# Stepwise mutation of a minibinder against a Dojkabacteria tail protein

The target is a tail protein from a Candidatus Dojkabacteria bacterium.

Target sequence: MGRSNIHAELHQGQESLNDPGDAGTIIVDKDLQMCEMVSGESAETRTLKAPTRAGIRLALRLLTDGGGEIIVHAAEGFNRDEETDATFADAGDLLSLISVTTTTGYRWEVIDGNIGVTLA

Starting binder sequence: SEPLLSAEQIIEQLAELERRVRARPAVLSDSARDAILHAIADIKADPDGDPRGNQTVIRHLRRVFLRNLRKAQ

This is the structural model for those sequences.
């Protein structure tokens, strides 16, 4: 297969980050982590803490879809401050992120790394 | 560890990447192109704020662009 995939390259060498569960907080303190989430039958949330520096790479994936959606909330926004919610509805939904500097701190950015996730 | 780039070197690398991205707008999807240009603008606004992190971001942006360029050819 000659096809190149940004998601495969972004996930090379990744370590697993535990899914904190409904209403849990995702804290990322290392580069190249993957958080694989499992939804139940009801709607769930997660809070994604702001990054502490630029250049941290993170992947969020819905591994198992129990029927309910998971909304991941980032108070600083994804890409922009008005897009604070990432909704994962189907197994295989993937959001690949990198942290960047802003004037007020750091924010998670989606750069060619969204498969199936609704940002709002 | 990799030597830190100066703010001037960061600005030069961002200018080169921005030029390439804008010269070939069809290489990236609209959303990916907008995201890269947005990230470039954010780093330009404070190139000294996190120079090691910014270097990692620039390397990542360049990698994303080059990967898409290969697919377009």
């Amino acid at each position: 297969m000659g096809r190149s995939n940004i998601h495969a390259e972004l996930h090379q060498g990744q370590e697993s980050l535990n899914d904190p569960g409904d209403a849990g907080t995702i804290i990322v303190d290392k580069d190249l982590q993957m958080c694989e989430m499992v939804s139940g039958e009801s709607a769930e949330t997660r809070t994604l803490k702001a990054p502490t520096r630029a250049g941290i790479r993170l992947a969020l994936r819905l591994l198992t879809d129990g029927g309910g959606e998971i909304i991941v909330h980032a108070a600083e926004g994804f890409n922009r401050d008005e897009e604070t919610d990432a909704t994962f509805a189907d197994a295989g939904d993937l959001l690949s992120l990198i942290s960047v500097t802003t004037t007020t701190g750091y924010r998670w950015e989606v750069i060619d790394g969204n498969i199936g996730v609704t940002l709002a | 560890s990799e030597p830190l780039l100066s703010a001037e070197q960061i600005i030069e690398q961002l200018a080169e990447l921005e030029r390439r991205v804008r010269a070939r707008p069809a290489v990236l999807s609209d959303s990916a192109r907008d995201a890269i240009l947005h990230a470039i603008a954010d780093i330009k606004a404070d190139p000294d704020g996190d120079p090691r992190g910014n270097q990692t971001v620039i390397r990542h942006l360049r990698r994303v662009f080059l990967r898409n360029l290969r697919k377009a050819q």

All structures and outcomes here are computed predictions, and none has been tested by experiment.

## 1. Leucine 61 to methionine

Mutating leucine 61 to methionine, in the binder's third helix, makes predicted binding far weaker. Leu61 rests against the target's Ile111, whereas the methionine variant cannot be placed on the target with confidence. Both side chains are hydrophobic, but in this setting the branched leucine may supply a fit that the more flexible methionine cannot. The starting design remains the incumbent, the best design so far.

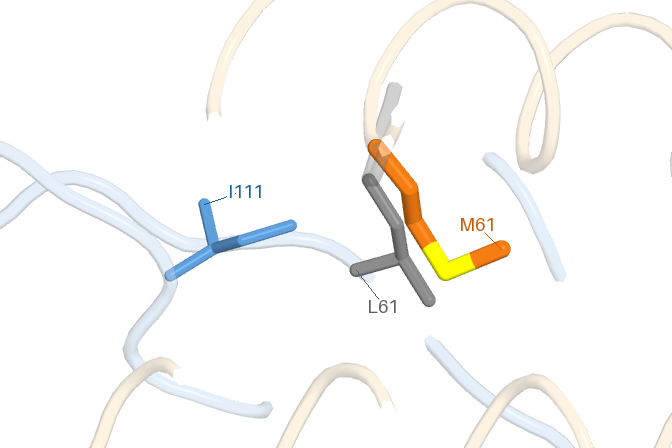
Leucine 61 to methionine beside target Ile111, with the old side chain in gray, the new one in orange and target residues in blue. Here and below, any dashes link polar atoms that lie close in one sampled model; the text follows the consensus of the predictions, so the two can differ.

## 2. Histidine 60 to phenylalanine

The neighboring mutation, histidine 60 to phenylalanine, is computed to be favorable. His60 touches only Ile98 of the target. Phe60 keeps that contact and also reaches the target's Arg57 and Ile111, although binder Val57 loses touch with Ile98. A larger, nonpolar ring probably covers these isoleucines better than the polar imidazole does. This variant becomes the incumbent.

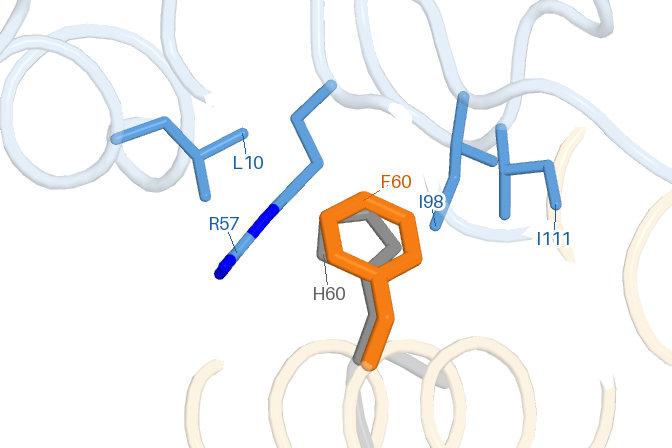
Histidine 60 to phenylalanine, with target Leu10, Arg57, Ile98 and Ile111.

## 3. Alanine 35 to arginine

Predicted affinity is lower when the second helix carries the mutation of alanine 35 to arginine. Ala35 sits against target Ile111. The arginine retains this contact, forms a salt bridge with target Glu83, and lies along target Val110, hydrogen bonding to its backbone. Binder Val57 also regains target Ile98.

Against these gains, binder Asp34 loses its salt bridge to target Arg80. That loss, together with the cost of immobilizing a long side chain, may outweigh the added contacts. Ala35 is kept.

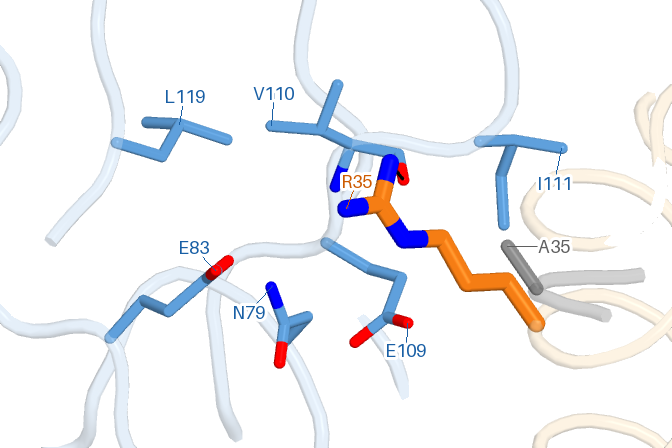
Alanine 35 to arginine, with target residues including Glu83, Val110 and Ile111.

## 4. Arginine 67 to phenylalanine

Changing arginine 67 to phenylalanine, in the third helix, leaves the design far less likely to bind, by the model. Arg67 lies against target Glu9 and forms a salt bridge with it, while the variant has no reliable bound arrangement. An uncharged ring cannot replace that ion pair, which plausibly explains the decline. The incumbent stands.

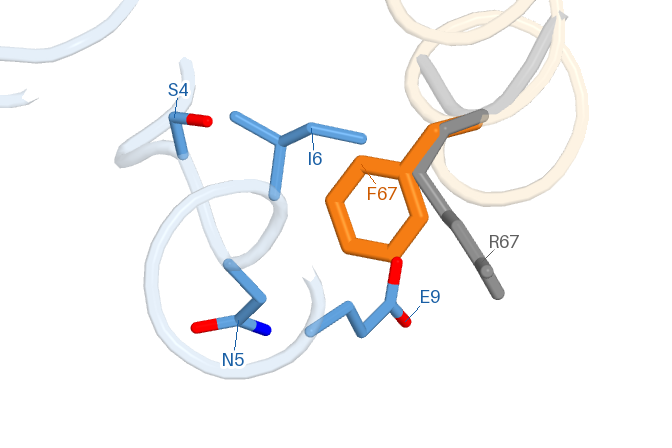
Arginine 67 to phenylalanine, overlaid on the incumbent's pose near target Ser4, Asn5, Ile6 and Glu9.

## 5. Aspartate 50 to tyrosine

The mutation of aspartate 50 to tyrosine, in the loop before the third helix, is computed to be strongly unfavorable. Asp50 hydrogen bonds to the backbone of target Ala54 and to target Tyr106, against which it also nestles. With tyrosine, the binder's position becomes uncertain. The bulky phenol probably cannot reproduce the bonds of a compact carboxylate, and the mutation is discarded.

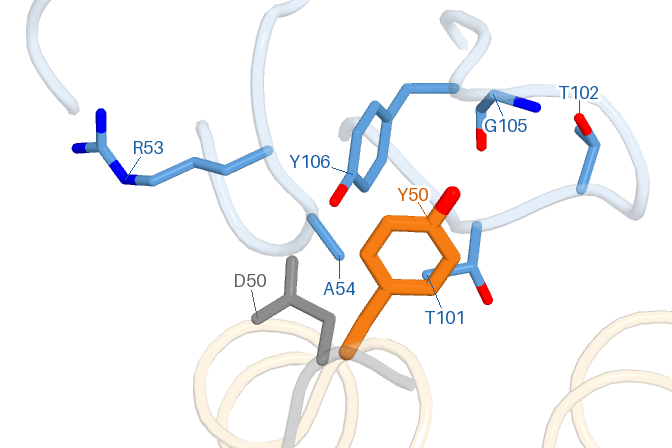
Aspartate 50 to tyrosine, superimposed on the incumbent's pose near target Arg53, Ala54, Thr101 and Tyr106.

## 6. Aspartate 50 to serine

At the same position, mutating aspartate 50 to serine gives far lower predicted affinity. No dependable complex emerges to preserve the bonds to target Ala54 and Tyr106. Serine is small and polar, so excess bulk cannot explain both results at this site. More likely, the loop needs the reach and charge of aspartate, which stays.

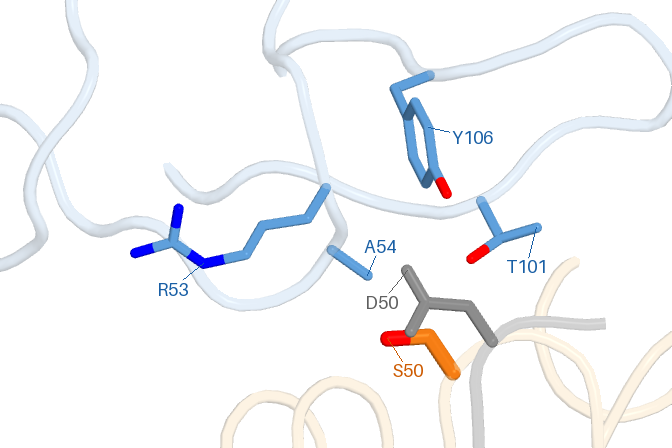
Aspartate 50 to serine, with target Arg53, Ala54, Thr101 and Tyr106.

## 7. Alanine 32 to asparagine

Predicted binding is stronger after the mutation of alanine 32 to asparagine in the second helix. Ala32 simply touches target Asp112. Asn32 maintains the contact and adds hydrogen bonds to both the side chain and the backbone of that residue, as suits an amide that can donate and accept.

These bonds appear to outweigh the loss of packing between binder Phe60 and target Arg57, and between binder Leu61 and target Ile111. The incumbent now carries Asn32 and Phe60.

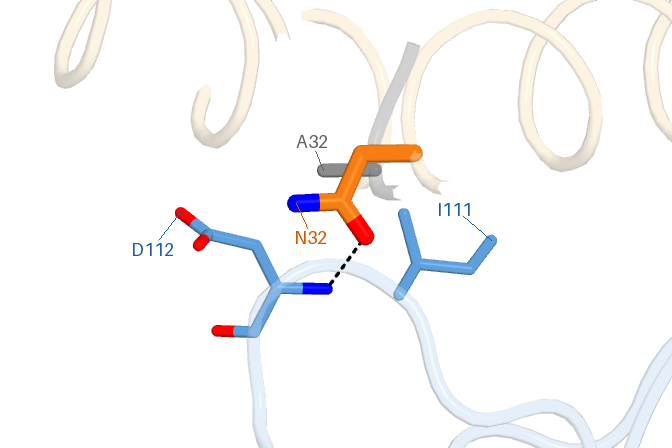
Alanine 32 to asparagine, beside target Ile111 and Asp112.

## 8. Lysine 71 to arginine

Mutating lysine 71 to arginine, near the end of the third helix, leaves predicted affinity essentially unchanged. Neither side chain makes lasting contact with the target, and both are positively charged, so the interface presumably sees little difference. The incumbent keeps Lys71.

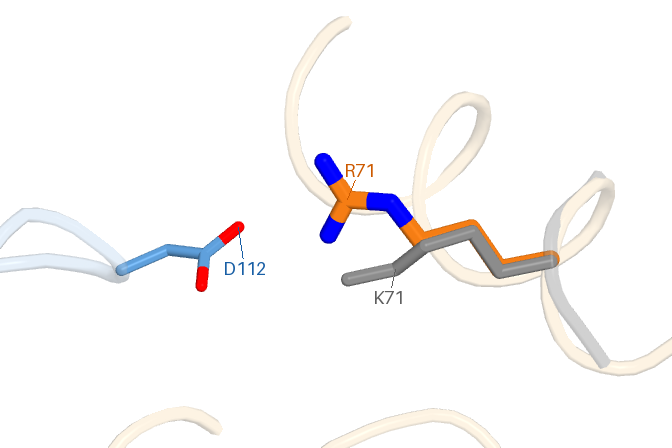
Lysine 71 to arginine, shown with target Asp112.

## 9. Leucine 61 to methionine

Made in the present incumbent, the mutation of leucine 61 to methionine is superior by the score. Leu61 by now only grazes target Ile111, and the longer methionine restores the packing. The contacts of the second helix also change: binder Ala35 trades target Ile111 for Glu109, binder His38 hydrogen bonds to target Arg107, and binder Asp42 meets target Thr102.

The same mutation is strongly unfavorable in variant 1, which lacks Phe60 and Asn32. Those mutations may have created a gap that methionine can fill, although the comparison does not show whether one or both are needed. A side chain's value thus depends on its surroundings. Met61 joins the incumbent.

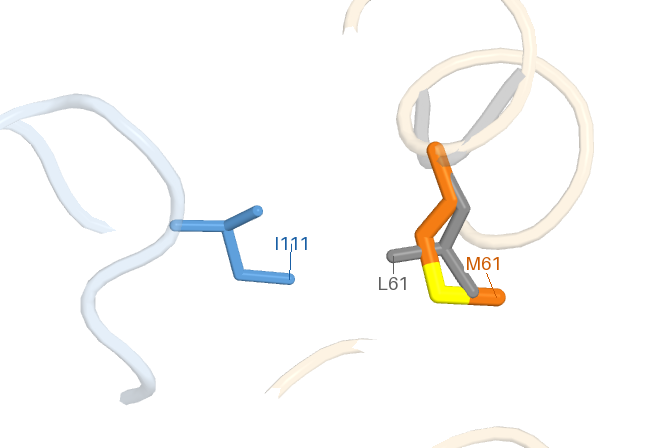
Leucine 61 to methionine, next to target Ile111.

## 10. Aspartate 50 to leucine

Changing aspartate 50 to leucine makes predicted binding far weaker. The incumbent's Asp50 still bonds to target Ala54 and Tyr106, and the variant finds no convincing placement. Leucine branches much as aspartate does, but its side chain cannot hydrogen bond. Taken with tyrosine and serine, it suggests that the carboxylate itself matters. Asp50 is retained.

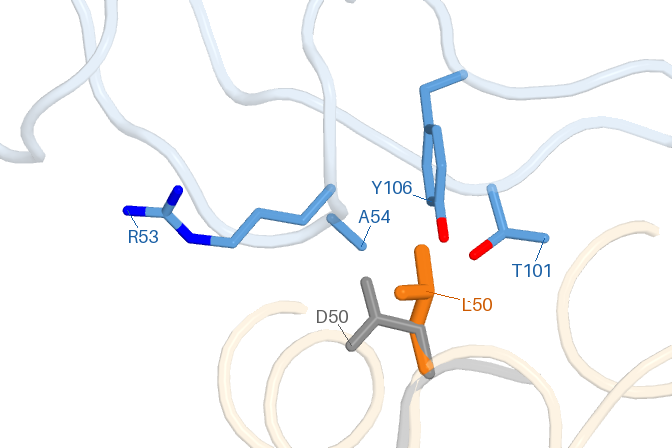
Aspartate 50 to leucine, overlaid on the incumbent's pose with target Arg53, Ala54, Thr101 and Tyr106.

## 11. Phenylalanine 60 to leucine

By the model, the design is far less likely to bind after the mutation of phenylalanine 60 to leucine. In the incumbent, Phe60 spans the target's Ile6, Ile98 and Ile111; with leucine, the complex is no longer confidently predicted. Hydrophobicity alone seems insufficient, perhaps because the smaller side chain cannot bridge this patch. Phe60 stays.

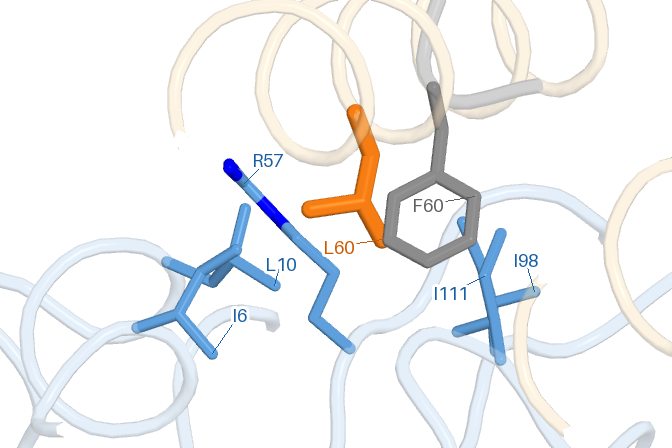
Phenylalanine 60 to leucine, among target Ile6, Leu10, Arg57, Ile98 and Ile111.

## 12. Phenylalanine 60 to tryptophan

The variant that changes phenylalanine 60 to tryptophan is inferior by the score, though less severely than the leucine variant. Trp60 keeps the target's Ile6 and Ile98 and adds Leu10 and Arg57, but gives up Ile111. Binder Val57 also parts from target Ala54. The larger ring apparently sits differently and disturbs nearby packing, so phenylalanine looks like the closest fit among the residues tried. The incumbent is unchanged.

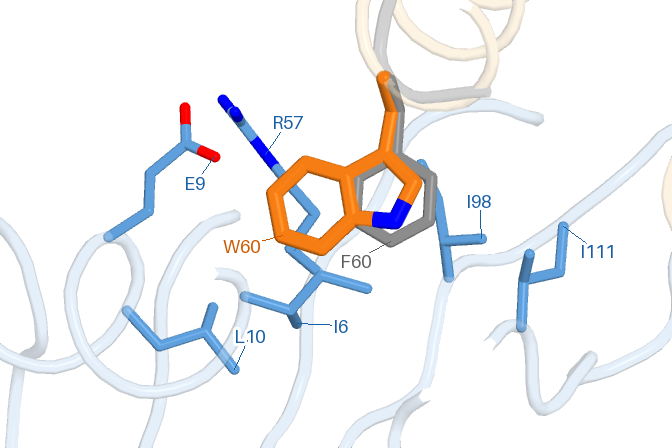
Phenylalanine 60 to tryptophan, among target Ile6, Glu9, Leu10, Arg57, Ile98 and Ile111.

## 13. Isoleucine 36 to tyrosine

Predicted affinity is much lower with the mutation of isoleucine 36 to tyrosine in the second helix. Either residue contacts target Ile111, and in the variant binder Phe60 gains target Arg57 and Asp112. However, binder Asn32, one helical turn from the mutation, loses its hydrogen bonds and its packing with Asp112. The bulky ring may push this part of the helix out of bonding position. Ile36 is kept.

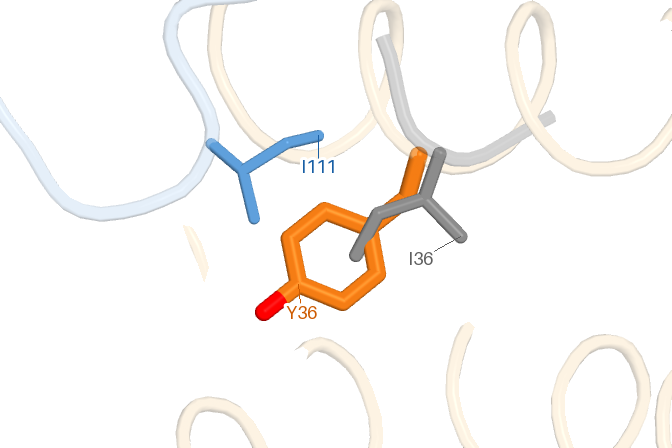
Isoleucine 36 to tyrosine, beside target Ile111.

## 14. Threonine 56 to glutamate

Mutating threonine 56 to glutamate, early in the third helix, is computed to be highly unfavorable. Thr56 lies against target Gly55, and the variant has no trustworthy docked position. Because glycine lacks a side chain, it allows a close approach that may leave little room for a long, charged residue and its surrounding water. The mutation is not carried forward.

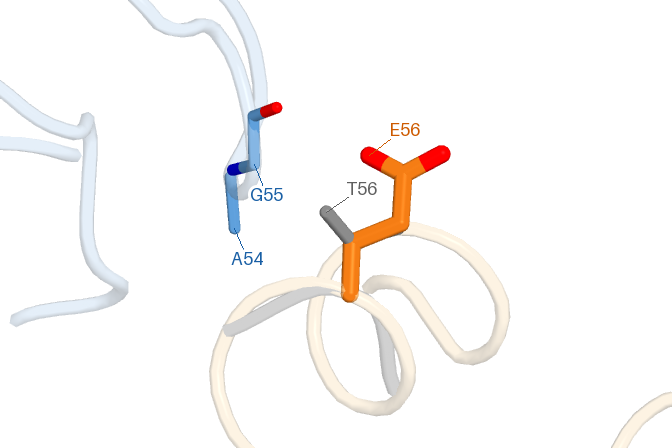
Threonine 56 to glutamate, superimposed on the incumbent's pose beside target Ala54 and Gly55.

## 15. Aspartate 42 to histidine

Predicted binding is about the same when aspartate 42 is mutated to histidine in the second helix. Asp42 touches target Thr102. His42 touches both Thr102 and its neighbor Thr101, but binder Asn54 loses its hydrogen bond to Thr101. The gain and the loss may roughly cancel, and the incumbent retains Asp42.

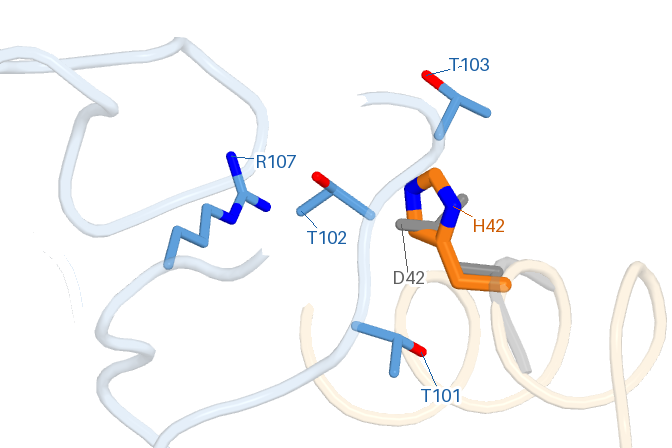
Aspartate 42 to histidine, with target Thr101, Thr102, Thr103 and Arg107.

## 16. Arginine 63 to glutamate

The mutation of arginine 63 to glutamate, in the third helix, is far inferior by the score. Arg63 has no persistent partner on the target, yet the variant yields no credible complex, so the contacts do not explain the result. Repulsion from the target's nearby Glu9 is one possibility. Arg63 remains.

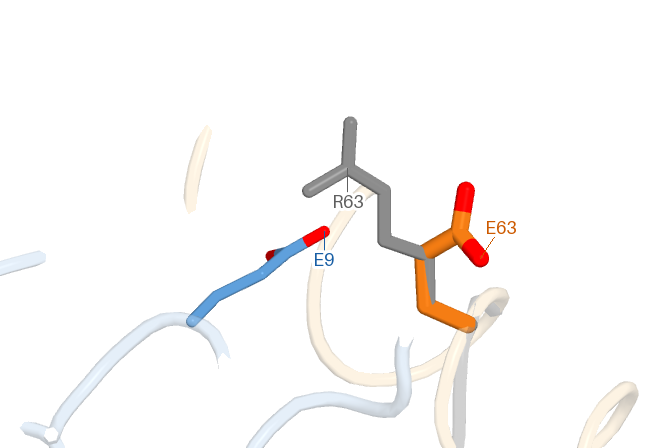
Arginine 63 to glutamate, overlaid on the incumbent's pose with target Glu9.

## The final design and what the target favors

The best design is variant 9, which combines alanine 32 to asparagine, histidine 60 to phenylalanine and leucine 61 to methionine. Its predicted binding is far stronger than that of the starting design, and its interface is modelled with confidence.

Final binder sequence: SEPLLSAEQIIEQLAELERRVRARPAVLSDSNRDAILHAIADIKADPDGDPRGNQTVIRFMRRVFLRNLRKAQ

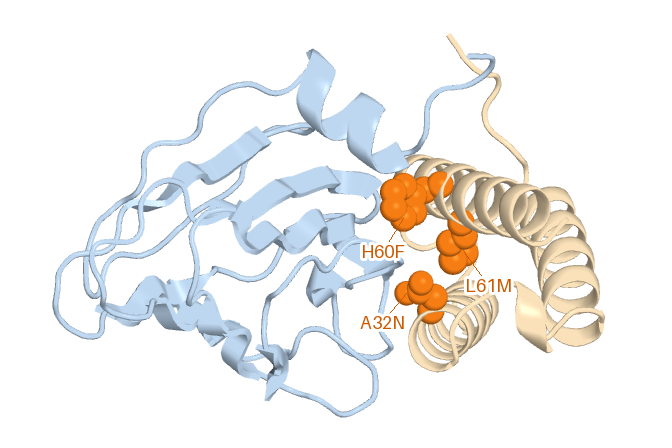
The whole final complex, with the target in pale blue, the binder in pale orange and the side chains that differ from the start as orange spheres.

The predictions favor a closely fitted hydrophobic center. Binder Phe60 covers the target's Ile6, Ile98 and Ile111, and binder Ile36, Met61 and Val64 gather around Ile111. Binder Val57 extends this surface over target Ala54, Ile98 and Val100. Position 60 does best with a medium-sized, nonpolar aromatic ring, while methionine is favored at 61 only in the design that already has Phe60 and Asn32.

Around this center, the predictions favor short polar side chains that can hydrogen bond: Asp50 with target Ala54 and Tyr106, and Asn32 with target Asp112. Binder His38, Asn54 and Asn68 add modelled bonds to target Arg107, Thr101 and Asp112, respectively, although no variant tests them directly. Positions 42 and 71 tolerate the mutations tried.

The predictions argue against replacing Asp50, making Phe60 smaller or larger, and introducing arginine at 35, tyrosine at 36 or glutamate at 56. They also favor keeping the arginines at 63 and 67. Added contacts are not enough in themselves, since several larger side chains gain new partners while disrupting existing ones, and predicted binding weakens.